# Shaping a minibinder against a Pleosporales EthD domain-containing protein

Target sequence: MSSTSKIAAVVAYPSQHPESGAKLTFDMDYYLASHMPMIERAWGPYGLKSWSINTFADPSPLTGTTPPYLVQTTCYFDSVDNLKIALEKGSEQTKPDVEKFSNVFPVIWVGEVGSSNVLVGPDEGTAQA

Starting binder sequence: SLEEEAVRRFDEKLRAYIEARGGSPKLDDHVASRRYNFRQQLEEAKRNGLTEESVRFIIRILF

The predicted pose of the binder on its target:
């Protein structure tokens, strides 16, 4: 119930280039309009089920610090095997496209989707006593 | 060794990328970040023992 997809491919763009120190430049309009549709076409046939994007505030509203990553896309698959096939079959167009929107090549990690819950607010989910 | 093979494959892919993207204004940044990421991934994989599959996917996540 917590998730139909078990695998998260996490693609994260550092806030600064790991070698040069240059600040991340990231064209979100291109990313949403061109790159993510390309990802859907390239990986959809091989099991991409959904994706989500987080952008991190810089500076953080909590601490006033710069986060180590500014953009994170999570791509969900049912299995590592699906992800492996998608990477094998879908990288030819998608990997060269990264330079169109980012000056930093992202890091990629693979995780198992953990437990989750959606909390219902007091006014939405409670019968008043 | 499998480590030497991983380095050879990375260098081959990087060279091909450079040739394909010569003149790109972001080329140096993308070469450098790929090298950095490769070194991090390879060092971590060595701790657990390299396999042919791990080498293949270390390369695949970069290219």
């Amino acid at each position: 119930m917590s998730s139909t997809s078990k695998i998260a491919a996490v693609v994260a763009y550092p806030s600064q280039h790991p070698e040069s120190g240059a600040k991340l430049t990231f064209d979100m309009d291109y990313y949403l309009a061109s790159h993510m549709p390309m990802i859907e076409r390239a990986w959809g046939p091989y099991g991409l089920k959904s994706w989500s994007i987080n952008t991190f505030a810089d500076p953080s509203p909590l601490t006033g610090t710069t986060p180590p990553y500014l953009v994170q896309t999570t791509c969900y698959f049912d299995s590592v095997d699906n992800l492996k096939i998608a990477l094998e079959k879908g990288s030819e167009q998608t990997k060269p496209d990264v330079e169109k929107f980012s000056n930093v090549f992202p890091v990629i990690w693979v995780g198992e989707v953990g437990s989750s819950n959606v909390l219902v607010g007091p006014d939405e989910g409670t019968a008043q006593a | 060794s499998l480590e030497e093979e991983a380095v050879r494959r990375f260098d081959e892919k990087l060279r091909a990328y450079i040739e394909a993207r010569g003149g790109s204004p972001k080329l140096d940044d993308h070469v450098a970040s790929r090298r950095y990421n490769f070194r991090q991934q390879l060092e971590e994989a060595k701790r657990n023992g390299l396999t042919e599959e791990s080498v293949r996917f270390i390369i695949r996540i970069l290219f």

The target is an EthD domain-containing protein from Pleosporales, and the binder is a helical miniprotein of 63 residues. The site on the target includes a loop carrying His17, Pro18 and Glu19, a helical stretch from Lys84 to Phe101, and a loop from Ser102 to Pro106 that leads into a strand. The binder lays its second helix across both loops and its third against the target's Lys84, Leu87 and Glu88.

All structures and binding outcomes here are computed predictions, not assay measurements. Each trial mutates the best binder so far, called the template.

## The second and third helices

Problem: What does Asp29Leu/Arg60Ala do to the starting design?

Solution: It ranks better and becomes the template. Leu29 keeps the aspartate's packing and backbone hydrogen bond with the target's His17. Ala60 gives up a salt bridge to target Glu88 and contact with Leu87, while its backbone gains a hydrogen bond to target Lys95. That salt bridge appears dispensable, though neither mutation can be credited alone.

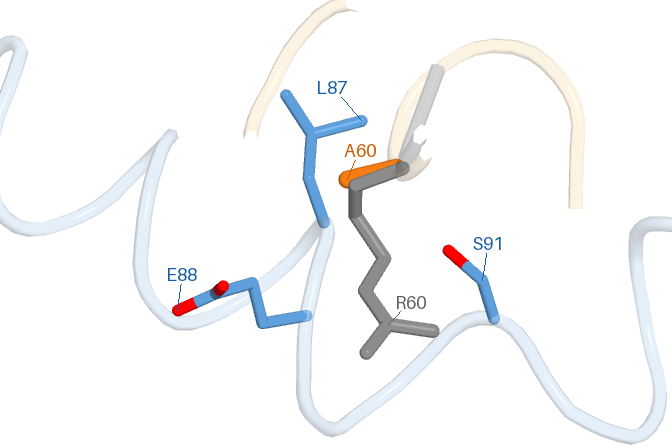
Arg60Ala near target Leu87, Glu88 and Ser91, with the old side chain gray, the new one orange and target residues blue. The close-ups each come from a single predicted structure, whose polar contacts are dashed; only those that persist from model to model count as bonds in the text.

Problem: How does Leu29Ala/His30Ile/Arg34Lys fare?

Solution: It scores above the template, and all three mutations carry forward. Ile30 loses histidine's contacts with target Val98 and Ser102 but adds Val104 while staying against Phe105, which plausibly suits a branched hydrocarbon. Ala29 keeps the backbone bond to target His17 and meets Asn103. Lys34 still rests on target Phe105, without arginine's hydrogen bond to the Lys95 backbone.

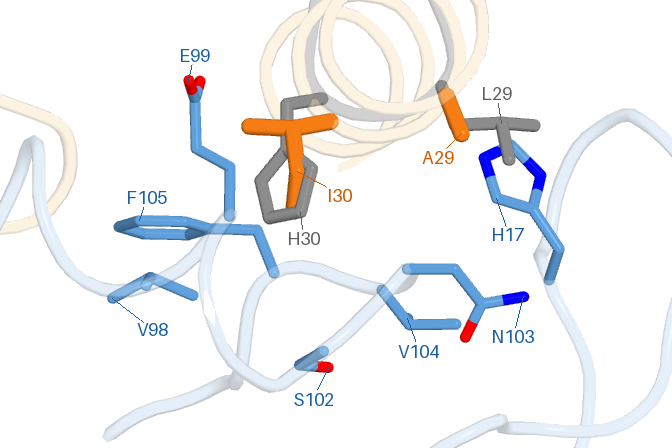
His30Ile and Leu29Ala beside target His17, Glu99 and Ser102 through Phe105.

## Around the target's Glu99

Problem: What follows from Lys26Ser/Ala29Ile?

Solution: The pair ranks far worse. Serine scarcely reaches target Glu99, which the longer lysine leans against. Ile29 stays on target Asn103 but loses the backbone bond to His17, and binder Tyr17 and Ala32 slip away from target Pro96 and Glu19. Together these losses suggest a helix that sits less snugly.

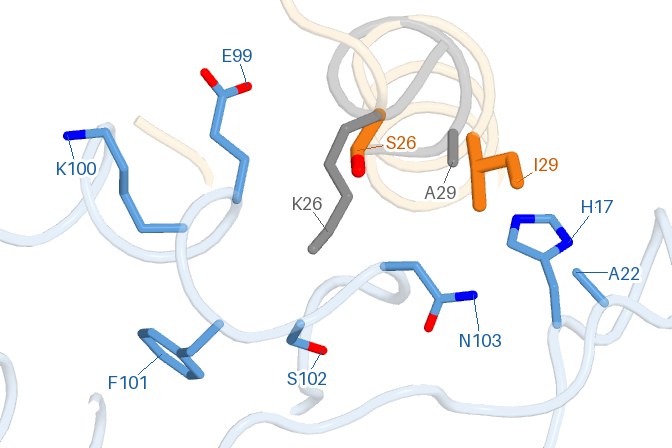
Lys26Ser and Ala29Ile with target His17 and Glu99 through Asn103.

Problem: Where does Arg21His/Lys26Asn/Phe57Met rank?

Solution: It falls far below the template, with no reliably predicted binding arrangement. In the template, Arg21 forms a salt bridge with target Glu99 and a hydrogen bond to the Pro96 backbone, Lys26 touches target Glu99, and Phe57 lies on target Lys84 and Glu88. Disturbing any of these could contribute.

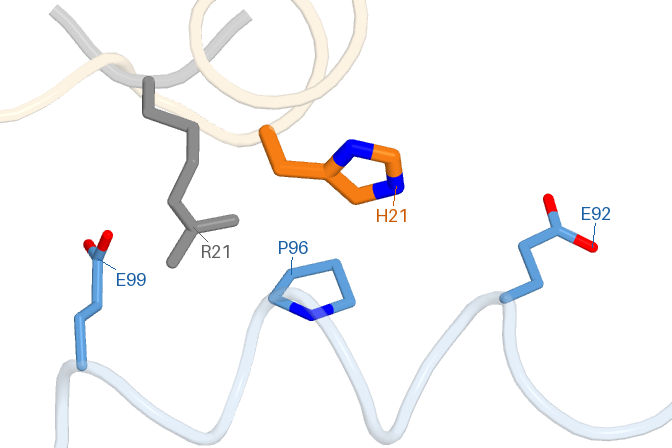
Arg21His laid onto the template's pose, near target Glu92, Pro96 and Glu99.

Problem: What is the effect of Lys26Asn/Leu27Gly?

Solution: The pair is expected to enhance affinity and gives the new template. Where lysine only rests on target Glu99, Asn26 hydrogen-bonds to the backbone of target Glu99 and Ser102 and also contacts Asn103. A short amide seems well matched to this exposed backbone. Gly27, like the leucine, only grazes target Glu99, although an indirect contribution remains possible.

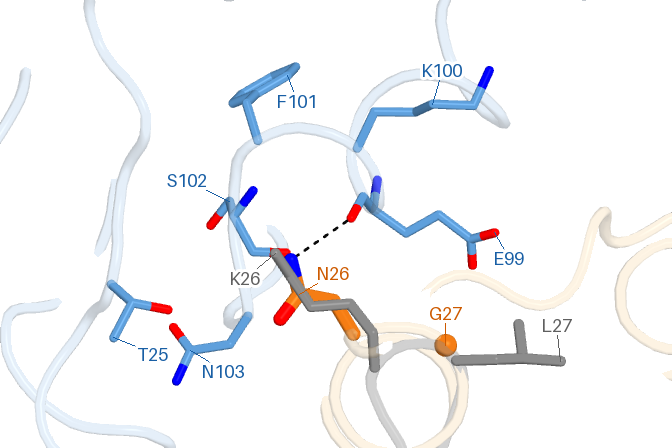
Lys26Asn and Leu27Gly beside target Thr25 and Glu99 through Asn103.

Problem: How does Arg21Tyr/Phe63His compare?

Solution: It scores below the template. Tyr21 contacts target Pro96 instead of Glu99, and removing a positive charge near that glutamate may be unfavorable. Binder position 63 stays at the fringe of target Ser91 and Lys95 with either side chain.

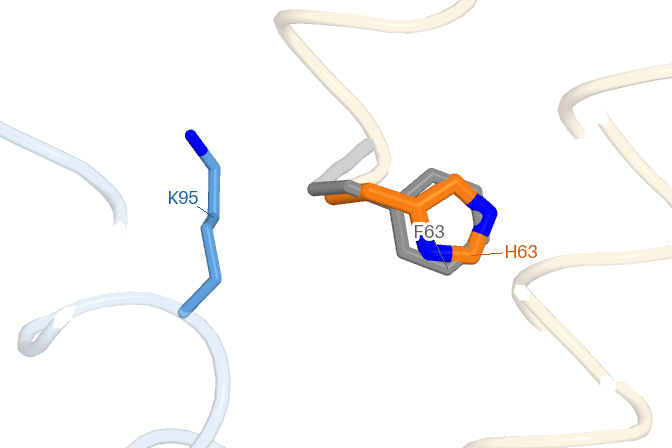
Phe63His near target Lys95.

Problem: What happens with Tyr17Ala/Ile61Phe?

Solution: The ranking is about the same, so the template stays. Ala17 loses tyrosine's hydrogen bond to target Glu99 and its contact with Pro96. Phe61 leaves target Leu87 but spreads across Lys95 and Phe105 through Ile108, adding a backbone hydrogen bond to Lys95. A gain may be offsetting a loss, but neither mutation is tested alone.

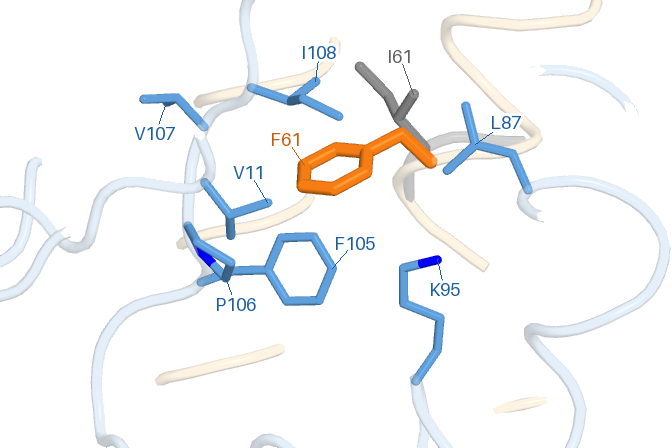
Ile61Phe among target Leu87, Lys95 and Phe105 through Ile108.

## Along the target's His17 and Phe105 loops

Problem: Does Ala29Asp/Glu53Gln change the prediction?

Solution: Expected affinity is essentially unchanged, and the template is kept. Asp29 preserves the backbone bond to target His17 and adds packing there. Gln53 replaces a salt bridge to target Lys84 with a hydrogen bond, suggesting that a neutral polar partner can serve.

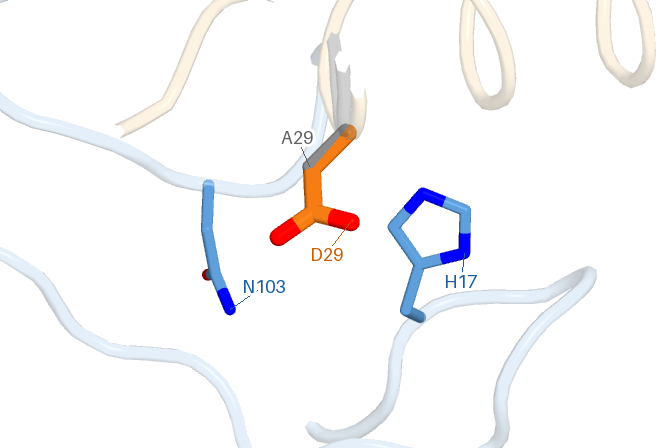
Ala29Asp with target His17 and Asn103.

Problem: What comes of Arg21Thr/Tyr36Asn?

Solution: This variant is expected to be a weaker binder. Thr21 still touches target Glu99, though binder Ser24 no longer packs there. Asn36 reaches target Pro18 but not Glu19, whereas tyrosine covers both. Losing the broad ring may matter, as may losing arginine's charge.

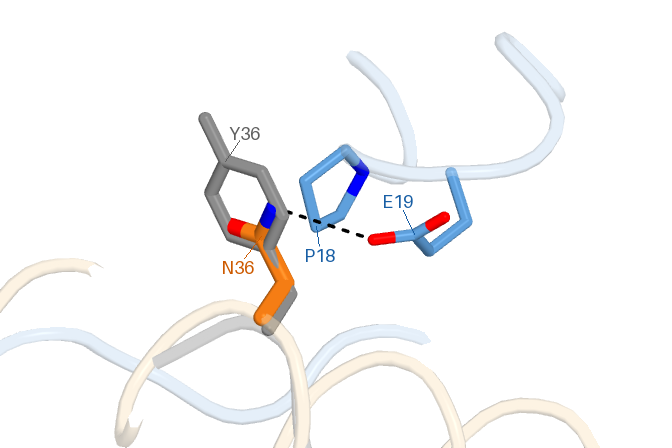
Tyr36Asn beside target Pro18 and Glu19.

Problem: How does Gly27Ala/Ser33Gly/Phe63Leu score?

Solution: It scores far below the template. Ser33 nestles against target His17, Val104 and Phe105 and hydrogen-bonds to the Phe105 backbone, while glycine retains only a faint touch on His17. Binder positions 27 and 63 remain marginal contacts. The serine is the most visible loss, but the other mutations may share the blame.

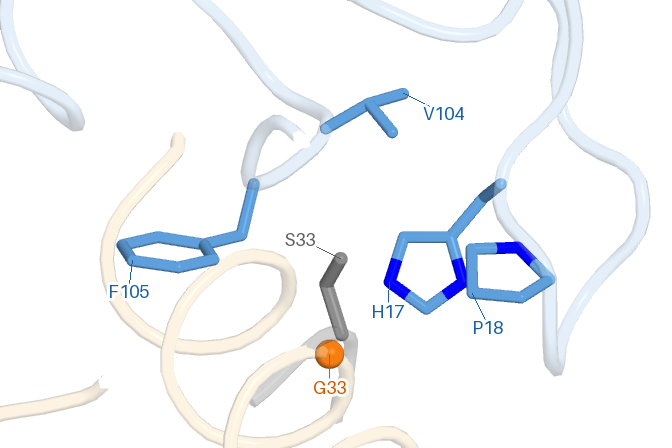
Ser33Gly with target His17, Pro18, Val104 and Phe105.

Problem: What about Ser33Trp/Leu62Gln?

Solution: The pair is expected to reduce affinity greatly. Trp33 reaches further, to target Pro14 and Pro18, but lacks serine's bond to the Phe105 backbone. Binder Asn37 also loses its bond to the target's Pro106 backbone. Gln62 stays on target Phe105, offering a polar group in place of leucine. Extra bulk apparently cannot make up for these changes.

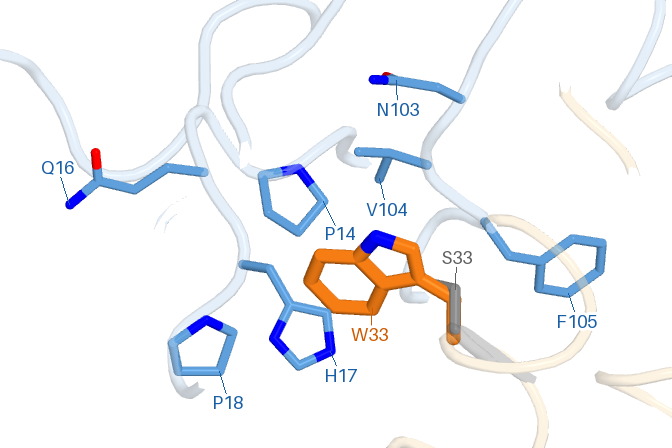
Ser33Trp among target Pro14, His17, Pro18, Val104 and Phe105.

Problem: Where does Ser33Val/Tyr36Asn/Phe63Gln land?

Solution: It ranks far worse, and the binder cannot be placed with confidence. Valine lacks the hydroxyl that Ser33 offers the target's Phe105 backbone, and asparagine lacks the ring that covers target Pro18 and Glu19. Both are plausible costs, while binder Phe63 has little contact to lose.

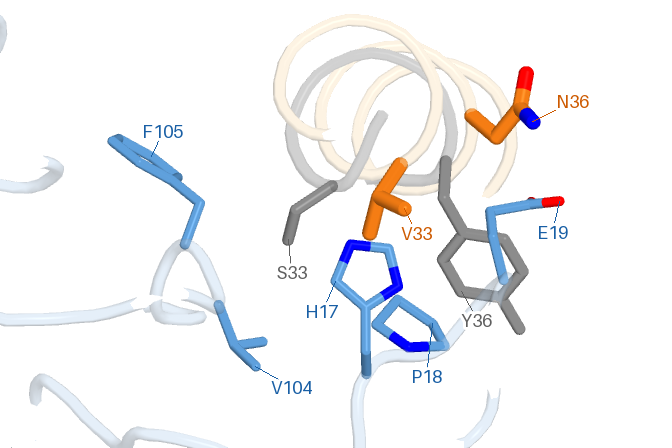
Ser33Val and Tyr36Asn laid onto the template's pose, with target His17 through Glu19, Val104 and Phe105.

Problem: What does Gly27Ala/Lys34Arg do?

Solution: A much weaker binder is predicted, with no dependable pose. In the template, Gly27 hardly meets target Glu99 and Lys34 lies on target Phe105. The contacts do not explain so large a drop, especially since earlier templates accommodate Arg34.

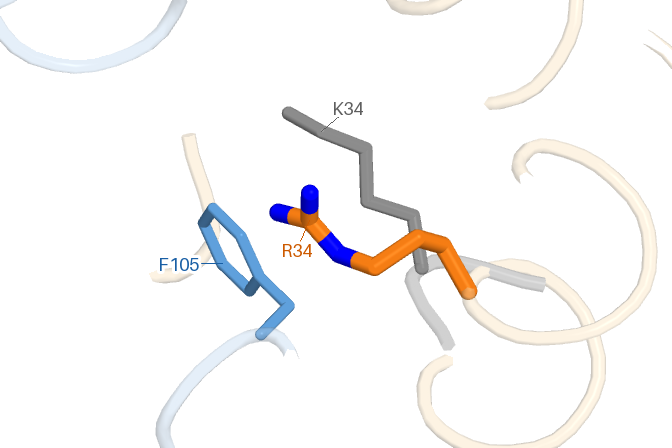
Lys34Arg laid onto the template's pose beside target Phe105.

Problem: How does Gly27Leu/Ala29Leu turn out?

Solution: It scores far below the template, and its placement is uncertain. The mutations enlarge small residues near target Glu99, His17 and Asn103. Yet both leucines occur together in an earlier template, so their effect seems to depend on neighbors that have since changed, such as binder positions 26 and 30.

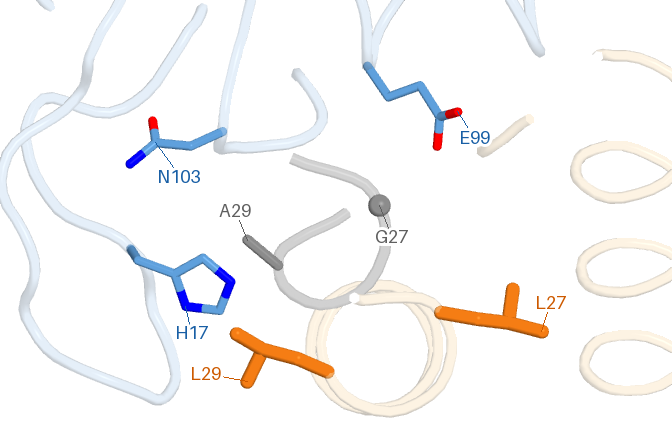
Ala29Leu and Gly27Leu laid onto the template's pose, near target His17, Glu99 and Asn103.

Problem: What is predicted for Ser33Leu/Glu53Ser/Phe57Tyr?

Solution: Affinity is expected to drop sharply, and no convincing complex emerges. Leu33 cannot supply serine's side-chain hydrogen bond to target Phe105, Ser53 cannot form the salt bridge to target Lys84, and Tyr57 adds a hydroxyl to a ring lying on target Lys84 and Glu88. The result fits a need for Ser33 without isolating it.

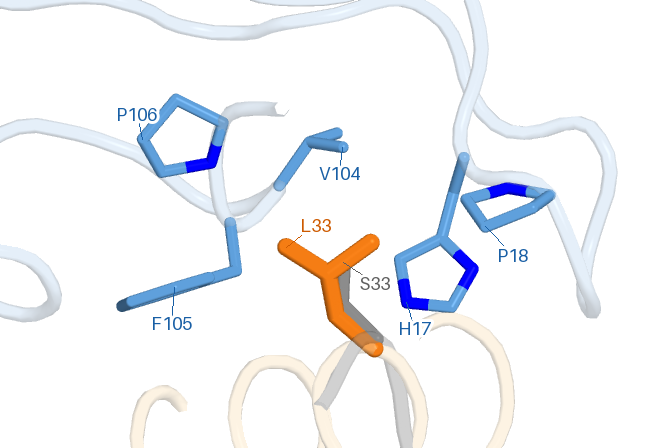
Ser33Leu laid onto the template's pose, with target His17, Pro18 and Val104 through Pro106.

## The length of the second helix

Problem: How does Ala29Leu/Tyr36Phe rank?

Solution: It comes out about level and is not carried forward. Leu29 keeps the backbone bond to target His17 and adds packing there. Phe36 covers target Pro18 and Glu19 as tyrosine does, suggesting that the ring matters more than the hydroxyl. Tolerance of Leu29 here also points toward position 27 as the trouble in Gly27Leu/Ala29Leu.

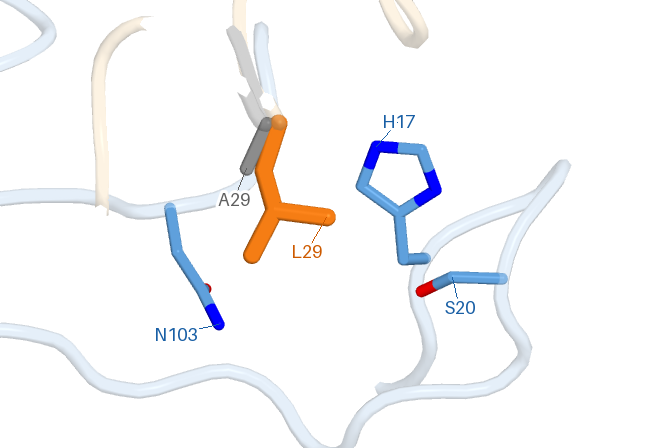
Ala29Leu near target His17, Ser20 and Asn103.

Problem: What results from Ala32Ile/Asn37His?

Solution: The variant ranks far worse. Ile32 presses on target His17 and Glu19, which alanine only skims, but His37 loses asparagine's hydrogen bond to the target's Pro106 backbone and makes little contact. Binder Ser33 and Tyr17 also lose their packing on target Val104 and Pro96. Added bulk again seems a poor trade for a well-placed polar bond.

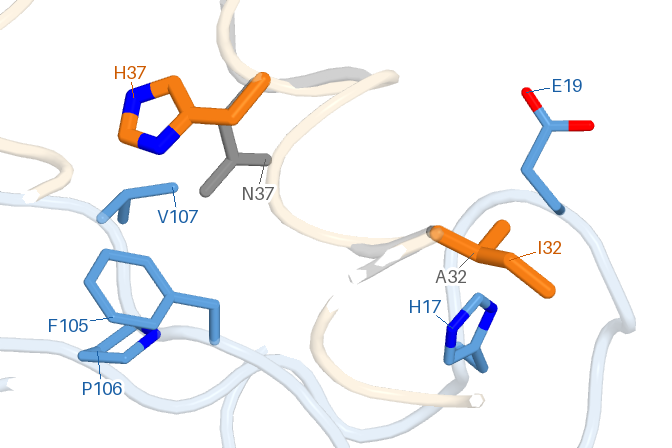
Asn37His and Ala32Ile with target His17, Glu19 and Phe105 through Val107.

Problem: What effect does Gly27Ser/Ala32Glu have?

Solution: It scores about the same, leaving the template in place. Ser27 gains a hydrogen bond to target Glu99, Glu32 stays at the edge of target His17 and Glu19, and binder Tyr17 loses contact with target Pro96. Glycine is therefore not essential at position 27, perhaps because serine's new bond offsets the cost of a side chain.

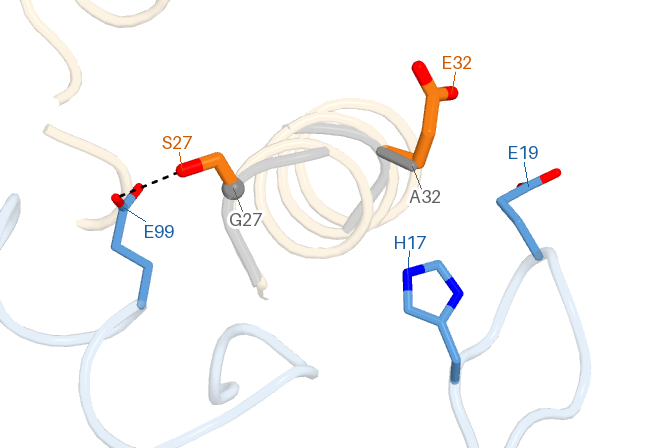
Ala32Glu and Gly27Ser near target His17, Glu19 and Glu99.

## The whole interface

The best design is the template produced by Lys26Asn/Leu27Gly. It differs from the start by Lys26Asn/Leu27Gly/Asp29Ala/His30Ile/Arg34Lys/Arg60Ala, ranks far better, and has a confidently predicted interface.

Final binder sequence: SLEEEAVRRFDEKLRAYIEARGGSPNGDAIVASKRYNFRQQLEEAKRNGLTEESVRFIIAILF

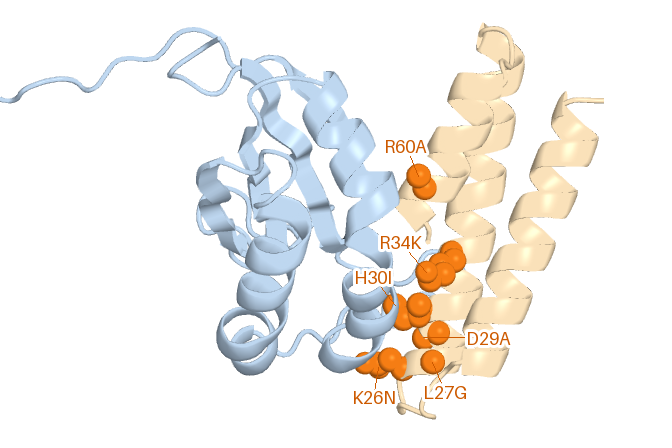
The final complex, with the target pale blue, the binder pale orange and side chains that differ from the start as orange spheres.

The predictions favor a binder whose second helix offers short polar side chains to the target's backbone: Asn26 to target Glu99 and Ser102, Ser33 to target Phe105, and Asn37 to target Pro106. Around these bonds they favor nonpolar packing on target Phe105, supplied by Ile30, Leu62 and the long side chain of Lys34, and an aromatic ring at position 36 over target Pro18 and Glu19. Binder Tyr17 and Arg21 flank target Glu99, while Glu53, Arg56 and Phe57 meet the target's Lys84 and Glu88 patch.

Binder position 29 accepts alanine, aspartate or leucine where its backbone bond to target His17 survives, and position 27 does best with glycine or serine. Because the mutations come in groups, individual preferences remain inferences. Still, the predictions argue against replacing Ser33, Asn37 or Arg21, removing the ring at position 36, or putting alanine or leucine at position 27 beside Asn26. Above all, they disfavor gaining contact surface at the expense of hydrogen bonds to the target's backbone.